Mutating a nanobody against a DUF4087 domain-containing protein

The surface this nanobody covered was a patch of strands, flanking loops and a little helix on a DUF4087 domain-containing protein from Alphaproteobacteria. All structures and outcomes here were computed, so treat them as plausible predictions that no experiment has checked.

Target, possibly one domain of the full protein: MPGLSILFFLLASPLETRCGWLDNPSPANWWLTDRDGEWVLMLQGAHDRNGFIDAPWDTGAGDWVETNGSYGYGCGCFIGSVDPATGWATSVIRVQPLPLAQCRQDPALPPR

Starting nanobody: QVQLVETGGGLVQAGGSLRLSCAASGNIFIFDVMGWYRQAPGKQRELVAAIDDDRSAIYADSVQGRFTISRDNAKNAVYLQMNSLTPEDTAVYFCNAIKLPDDAALSSENYWGQGTQVTVSS

Predicted complex (target, then binder):
């Protein structure tokens, strides 16, 4: 039990890792759907500087489902923070694409 | 076993500077994100700054422009340069590192240091 149980009770949540469906159905609209809901990473025309636009990652890793030209969805994680009251990611430091199977096999996620 | 060890804390006058260092030990990989948190008496631990392995960084609003996070991937180390310190920066500062899994699991590993005290006197 190396420090996980007691220290977590006394600490505010650190940066979170959230994993699930990465959606980009249209230009400049991004969110992630995990077991807890949908988290907005970017909306076209919105002024929120959460770091998502600067986070390095590549949708061309071969695990992307195109539903509208190059737009569509994949599976992935982000490391950051959220505001549950607004449904926005409030910080994004890293986006990590994952194989589609990881999301398709997860019963906590909506099916796709 | 992975351990994170912070150094560089101490007592400093308001307006002064300190540089915190955190080095990982053990047979380890390069962390995806490293960062610094702080906890003042009676307050919740809060994020101060974080940096990914490609040197993209984020900062808490309260430290933006005064603190600079950096990392050395070859040494598996992260640093926090703290300038223009005020008594409100007094806290225990904790090093944190996150490793994302390489494949099938949808979870990450978090590692924490024991903390180093920073005290800023007026």
């Amino acid at each position: 039990m190396p420090g996980l149980s007691i220290l977590f009770f006394l600490l505010a949540s650190p940066l979170e890792t959230r994993c699930g469906w990465l959606d980009n159905p249209s230009p400049a609209n991004w969110w992630l759907t995990d077991r807890d809901g949908e988290w907005v990473l970017m909306l076209q025309g919105a002024h929120d500087r959460n770091g998502f636009i600067d986070a390095p990652w590549d949708t061309g890793a071969g695990d992307w489902v195109e539903t509208n030209g190059s737009y569509g969805y994949g599976c992935g994680c982000f490391i950051g923070s959220v505001d549950p009251a607004t449904g926005w990611a409030t910080s994004v430091i890293r986006v990590q694409p994952l194989p589609l199977a990881q999301c398709r096999q997860d019963p906590a996620l909506p099916p796709r | 076993q992975v351990q994170l060890v912070e150094t560089g804390g101490g007592l400093v006058q308001a307006g002064g500077s300190l540089r915190l260092s955190c080095a990982a030990s053990g047979n380890i990989f390069i962390f995806d994100v490293m960062g610094w948190y702080r906890q003042a008496p009676g307050k919740q631990r809060e994020l101060v700054a974080a940096i990914d392995d490609d040197r993209s960084a984020i900062y808490a609003d309260s430290v933006q422009g005064r603190f600079t996070i950096s990392r050395d991937n070859a040494k598996n180390a992260v640093y926090l340069q703290m300038n223009s310190l005020t008594p409100e920066d007094t806290a225990v500062y904790f090093c944190n590192a996150i490793k994302l899994p390489d494949d099938a699991a949808l979870s990450s590993e978090n590692y924490w240091g024991q903390g180093t005290q920073v005290t800023v006197s007026s």

Numbering runs sequentially along each chain and follows no antibody scheme. At the start, the binder's Asp32 (CDR1) and Asp53 (CDR2) formed salt bridges with target Arg94, while its Val33, Ile58, Ile98 and Leu100 lay against a patch containing target Ile79 and Ile93. Framework Tyr37 and Leu47 met the target loop around Pro14 and Leu15. Each step mutated the current lead, meaning the best design so far, and was compared with it.

The first step, Ile98Phe + Asp103Tyr in CDR3, came out far behind in the prediction. Ile98 had rested on target Ile79, and Asp103 had only grazed target Gln102. With both replaced by aromatics, the complex could not be modelled with confidence. A ring may have been too bulky against Ile79, but neither mutation was tested alone, and both were dropped.

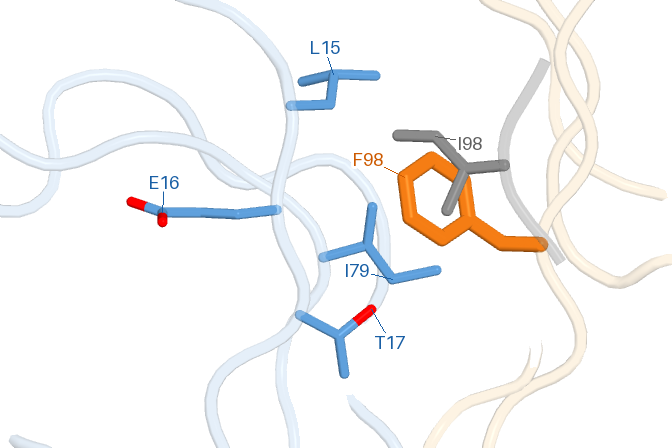
Ile98Phe near target Leu15, Glu16, Thr17 and Ile79, with the old side chain in gray, the new one in orange and the target's residues in blue. Here and below, any dashes link polar atoms that lie close in one sampled model; the description keeps to bonds found in a majority of the models.

Asp52Ser in CDR2 came out ahead and became the current lead. Serine, like the aspartate, only brushed target Pro56, Ile93 and Arg94, but the binder's nearby Asp54 now settled against Pro56. Asp52 had made no salt bridge with Arg94, so removing a charge with no partner may have let the loop sit closer.

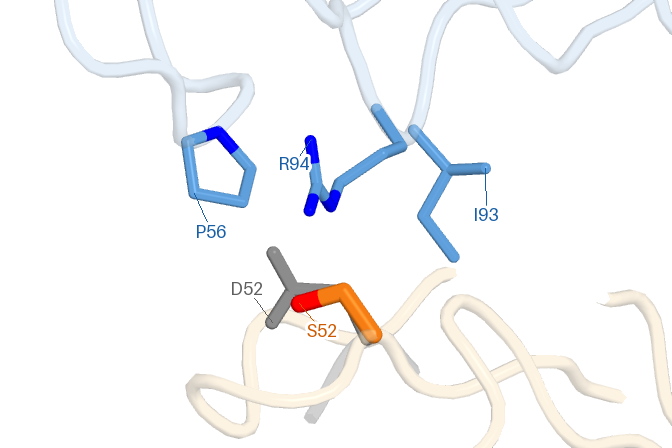
Asp52Ser with target Pro56, Ile93 and Arg94.

Asp32Lys + Ser52Val fell far behind in the prediction and was discarded. Asp32 had been paired with target Arg94, and Ser52 had lightly touched the same area, but the variant had no reliable placement on the target. Lysine would put a positive charge beside the arginine, and branched valine could crowd position 52. Either could account for the loss.

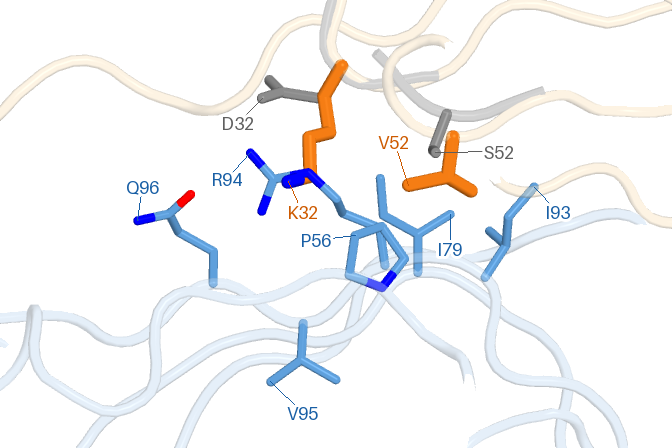
Asp32Lys + Ser52Val laid onto the earlier design's pose, with target Pro56, Ile79, Ile93, Arg94, Val95 and Gln96.

With Ile51Val in CDR2, the prediction came out level, and Ile51 stayed. Both side chains were at the very edge of contact with target Ile93, so the missing methyl group probably had little to do at the interface.

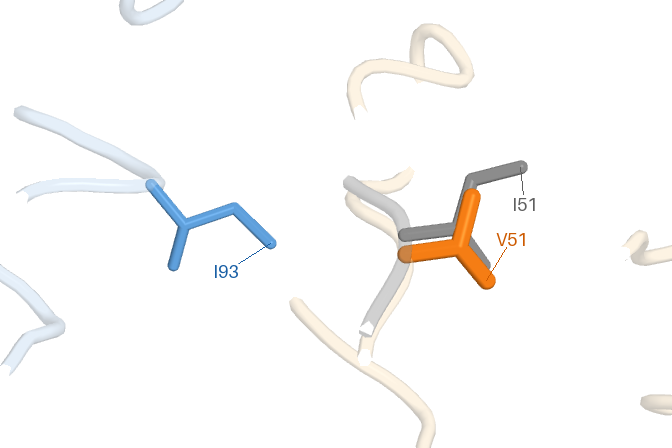
Ile51Val with target Ile93.

Ile28Asp in CDR1 came out about even and was not kept. Neither residue held a lasting contact with the target, which would explain why trading a hydrophobic side chain for a charged one mattered so little.

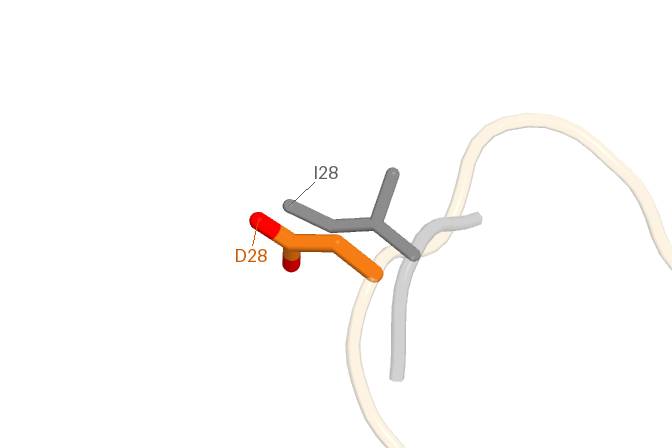
Ile28Asp, with no target residue close enough to be drawn.

Leu100Glu in CDR3 came out behind, so the leucine was retained. It had lain against target Thr17, Ile79 and Gln96. Glutamate kept Ile79 and Gln96, lost Thr17 and formed a salt bridge with Arg94, against which the binder's Asp32 and Val33 now also packed. The new bridge looked attractive, but the arginine already had acidic partners, and another apparently did not repay the cost of placing a charge against Ile79.

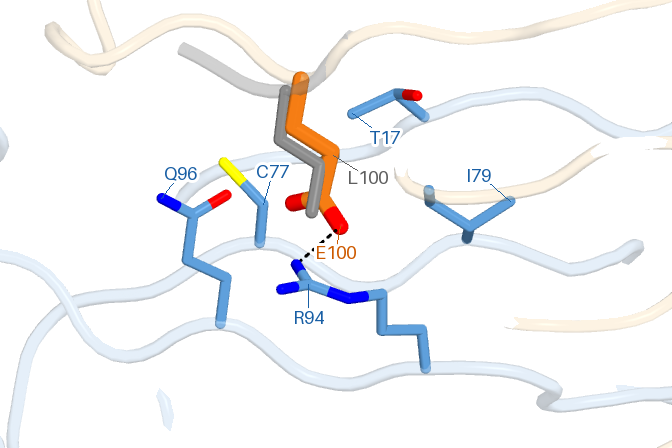
Leu100Glu with target Thr17, Cys77, Ile79, Arg94 and Gln96.

The prediction put Ser52Val + Ser56Lys, both in CDR2, far behind, and the lead was unchanged. Ser56 had been in contact with target Pro56, with Ser52 just reaching it, and the variant gave no dependable complex to inspect. Valine at 52 had now appeared in two such variants, which made it a suspect, although the accompanying lysine could have been responsible each time.

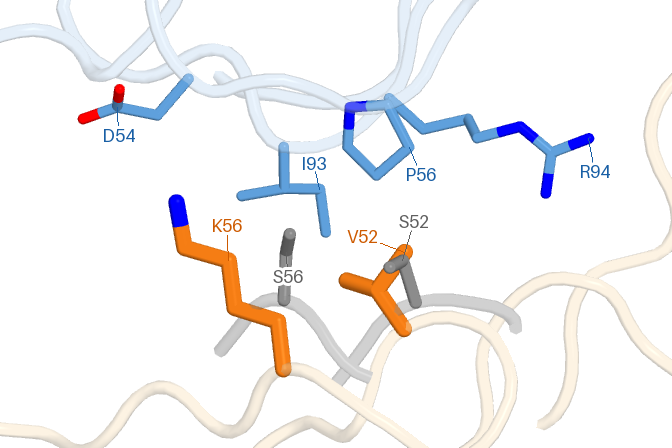
Ser52Val + Ser56Lys with target Asp54, Pro56, Ile93 and Arg94.

Ile58Glu in CDR2 landed behind the current lead and was set aside. Glutamate lay against target Ile93 just as isoleucine had, so the contacts alone did not explain the drop. A likely reason is that a carboxylate gives up favorable contact with water when it presses on a hydrophobic side chain.

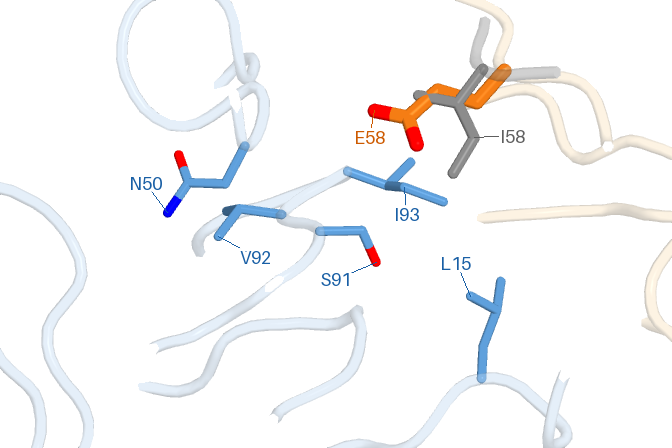
Ile58Glu with target Leu15, Asn50, Ser91, Val92 and Ile93.

Ser52Ala came out level in the prediction, and serine remained. Alanine sat against target Ile93, where serine had only skimmed Pro56, Ile93 and Arg94. The tie suggested that the hydroxyl was dispensable, and that the earlier gain came from having something small and uncharged in place of aspartate.

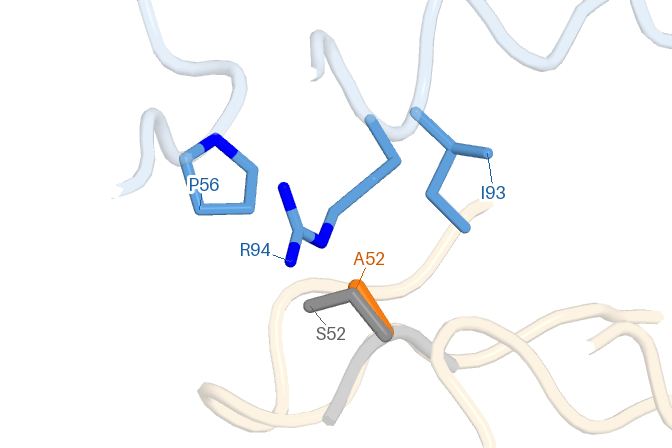
Ser52Ala with target Pro56, Ile93 and Arg94.

Asp53Trp in CDR2 came out behind and was not adopted. Tryptophan packed against target Arg94, but the aspartate's salt bridge to it was gone. Aromatic rings can pair well with arginine, yet from this position the opposite charge seemed to be worth more.

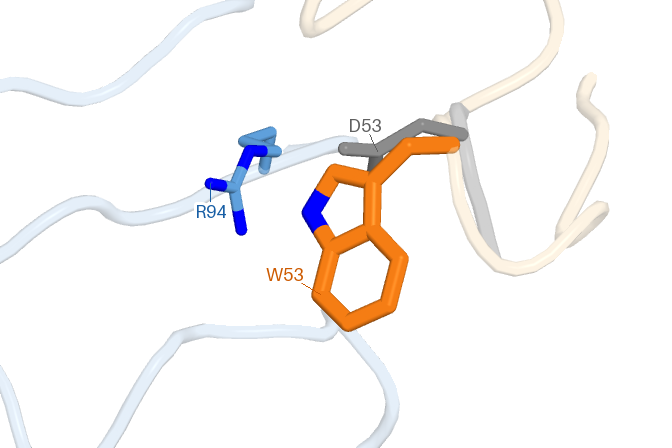
Asp53Trp with target Arg94.

Ser56Tyr came out far ahead in the prediction and took over as the current lead. Serine had reached only target Pro56, whereas tyrosine spread across the target's Asp54, Ala55, Pro56 and Ile93. A flat ring is a good match for proline, and this one probably helped by covering surface between the loop and the strand that serine was too short to reach.

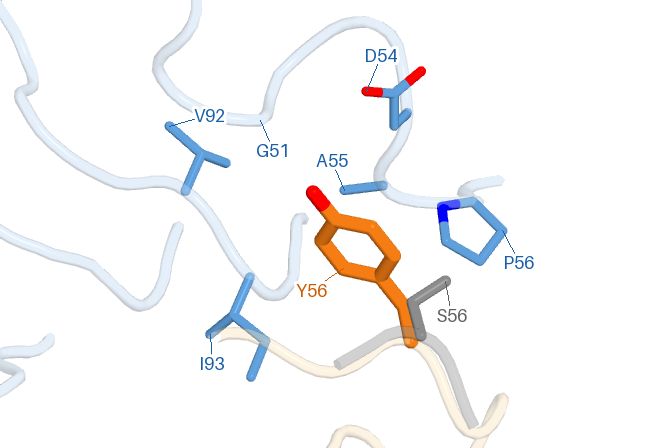
Ser56Tyr with target Gly51, Asp54, Ala55, Pro56, Val92 and Ile93.

Phe29Ser in CDR1 made no real difference to the prediction, so Phe29 was left in place. Neither the ring nor the serine made consistent contact with the target, much as at neighboring position 28.

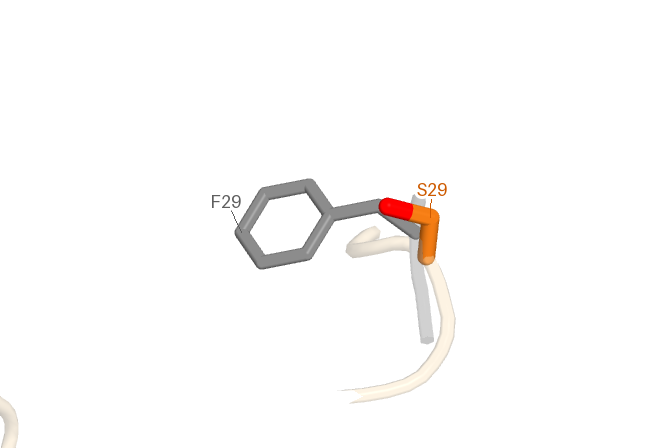
Phe29Ser, with no target residue close enough to be drawn.

Ala50Ser in CDR2 finished behind the lead, and alanine was kept. Both residues made only glancing contact with target Leu15 and Ile93, so the contacts offered no clear explanation. Possibly the hydroxyl was poorly accommodated between those hydrophobic side chains.

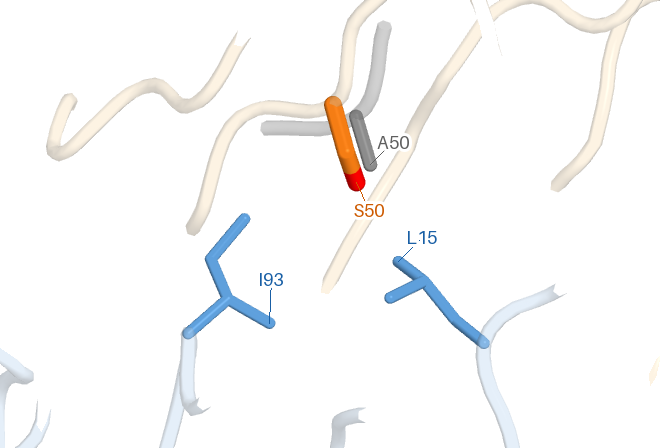
Ala50Ser with target Leu15 and Ile93.

Asp54Phe + Leu106Lys came out ahead, and both mutations were carried into the new lead. In CDR2, the binder's Asp54 had touched only target Pro56. Phenylalanine lay against Pro56, Trp57 and Arg94, and the binder's Ser52 now packed against Arg94 as well. In CDR3, Leu106 had contacted target Cys19, Gln102 and Asp106 in the starting design, but it had no stable contact by this stage, and the lysine made none either. The contacts pointed toward the ring, which suits proline, tryptophan and arginine neighbors, but without separate tests the gain belonged to the pair.

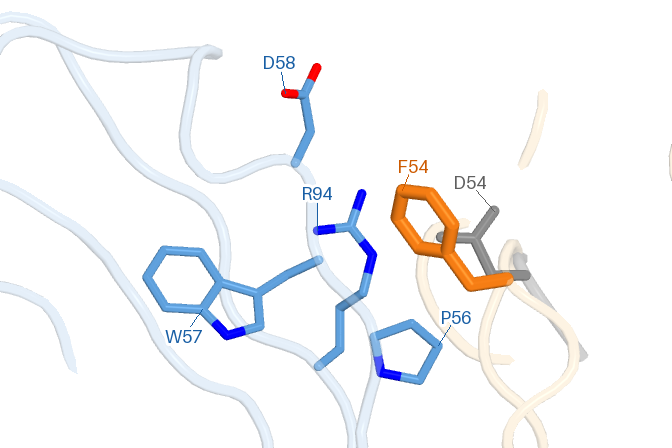
Asp54Phe with target Pro56, Trp57, Asp58 and Arg94.

Phe54Trp came out roughly even in the prediction, so phenylalanine stayed. Tryptophan preserved the contacts with target Pro56 and Arg94 and exchanged target Trp57 for target Asp58. There seemed to be room for either aromatic, with no benefit from the larger one.

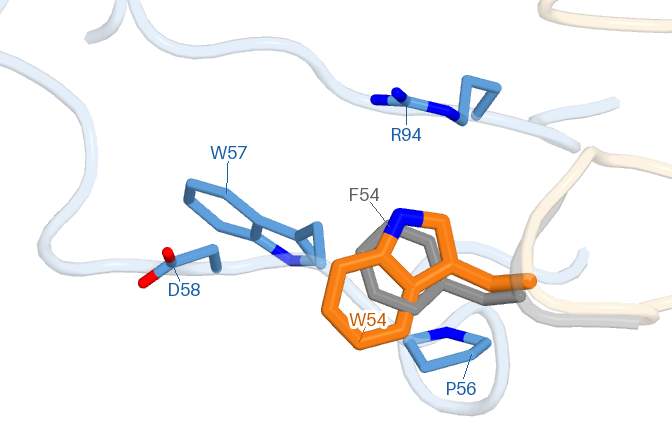
Phe54Trp with target Pro56, Trp57, Asp58 and Arg94.

Ile28Asp, tried again on this lead, also came out level and was left out. Position 28 still had no persistent contact with the target as either residue, so the changes in CDR2 had evidently not drawn it into the interface.

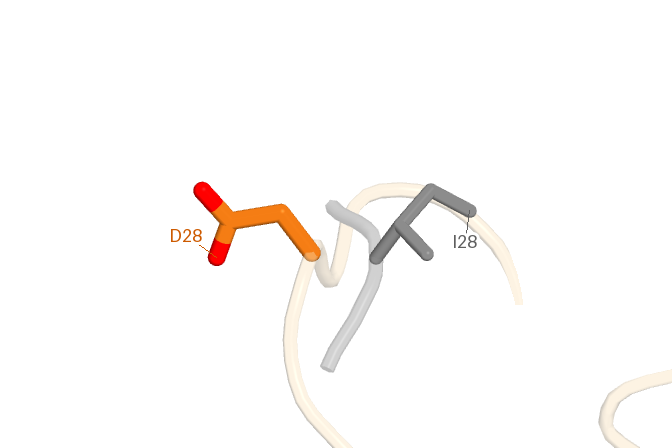
Ile28Asp, with no target residue near enough to be shown.

The best design overall was therefore Asp52Ser + Asp54Phe + Ser56Tyr + Leu106Lys. It came out far ahead of the start in the prediction, with a confidently modelled interface.

Final nanobody: QVQLVETGGGLVQAGGSLRLSCAASGNIFIFDVMGWYRQAPGKQRELVAAISDFRYAIYADSVQGRFTISRDNAKNAVYLQMNSLTPEDTAVYFCNAIKLPDDAAKSSENYWGQGTQVTVSS

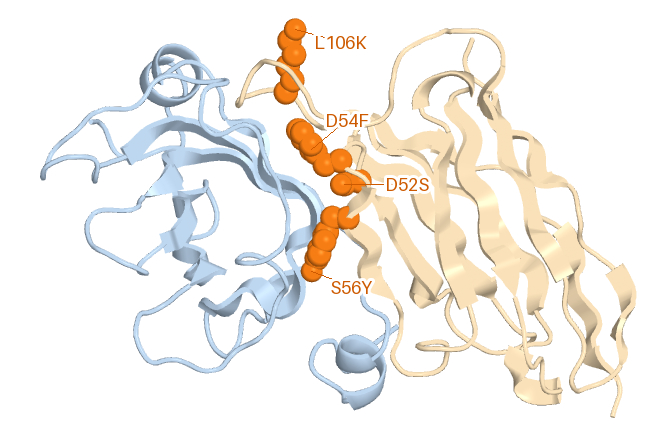
The whole final complex, with the target in pale blue, the binder in pale orange and the side chains that differ from the start as orange spheres.

For this target, the predictions favored acidic side chains at binder positions 32 and 53 to pair with target Arg94, with the more direct evidence at 53. They favored aromatics over the target loop around Pro56, above all tyrosine at binder position 56, along with phenylalanine or tryptophan at 54. Position 52 did best small and uncharged, as serine or alanine. Around target Leu15, Ile79 and Ile93, the preference was for nonpolar residues: the binder's Ala50, Ile58 and Leu100 each beat a more polar replacement, and its Val33 and Ile98 covered the same patch.

The final model also held contacts that were never tested in isolation. Binder Tyr37 and Ser108 hydrogen bonded to the backbone of target Leu15 and to target Thr17, respectively. Binder Leu47 lay on target Ala12 and Leu15, and binder Asp103 and Ala104 met target Gln102.

The predictions argued against glutamate at binder position 58 or 100, even when it added a salt bridge, and against serine at 50 or trading Asp53 for a ring. Valine at 52, lysine at 32 or 56, and the aromatic pair at 98 and 103 deserve caution, although they fared badly only in combinations. The mutations tried at binder positions 28, 29 and 51 left the predicted binding essentially unchanged.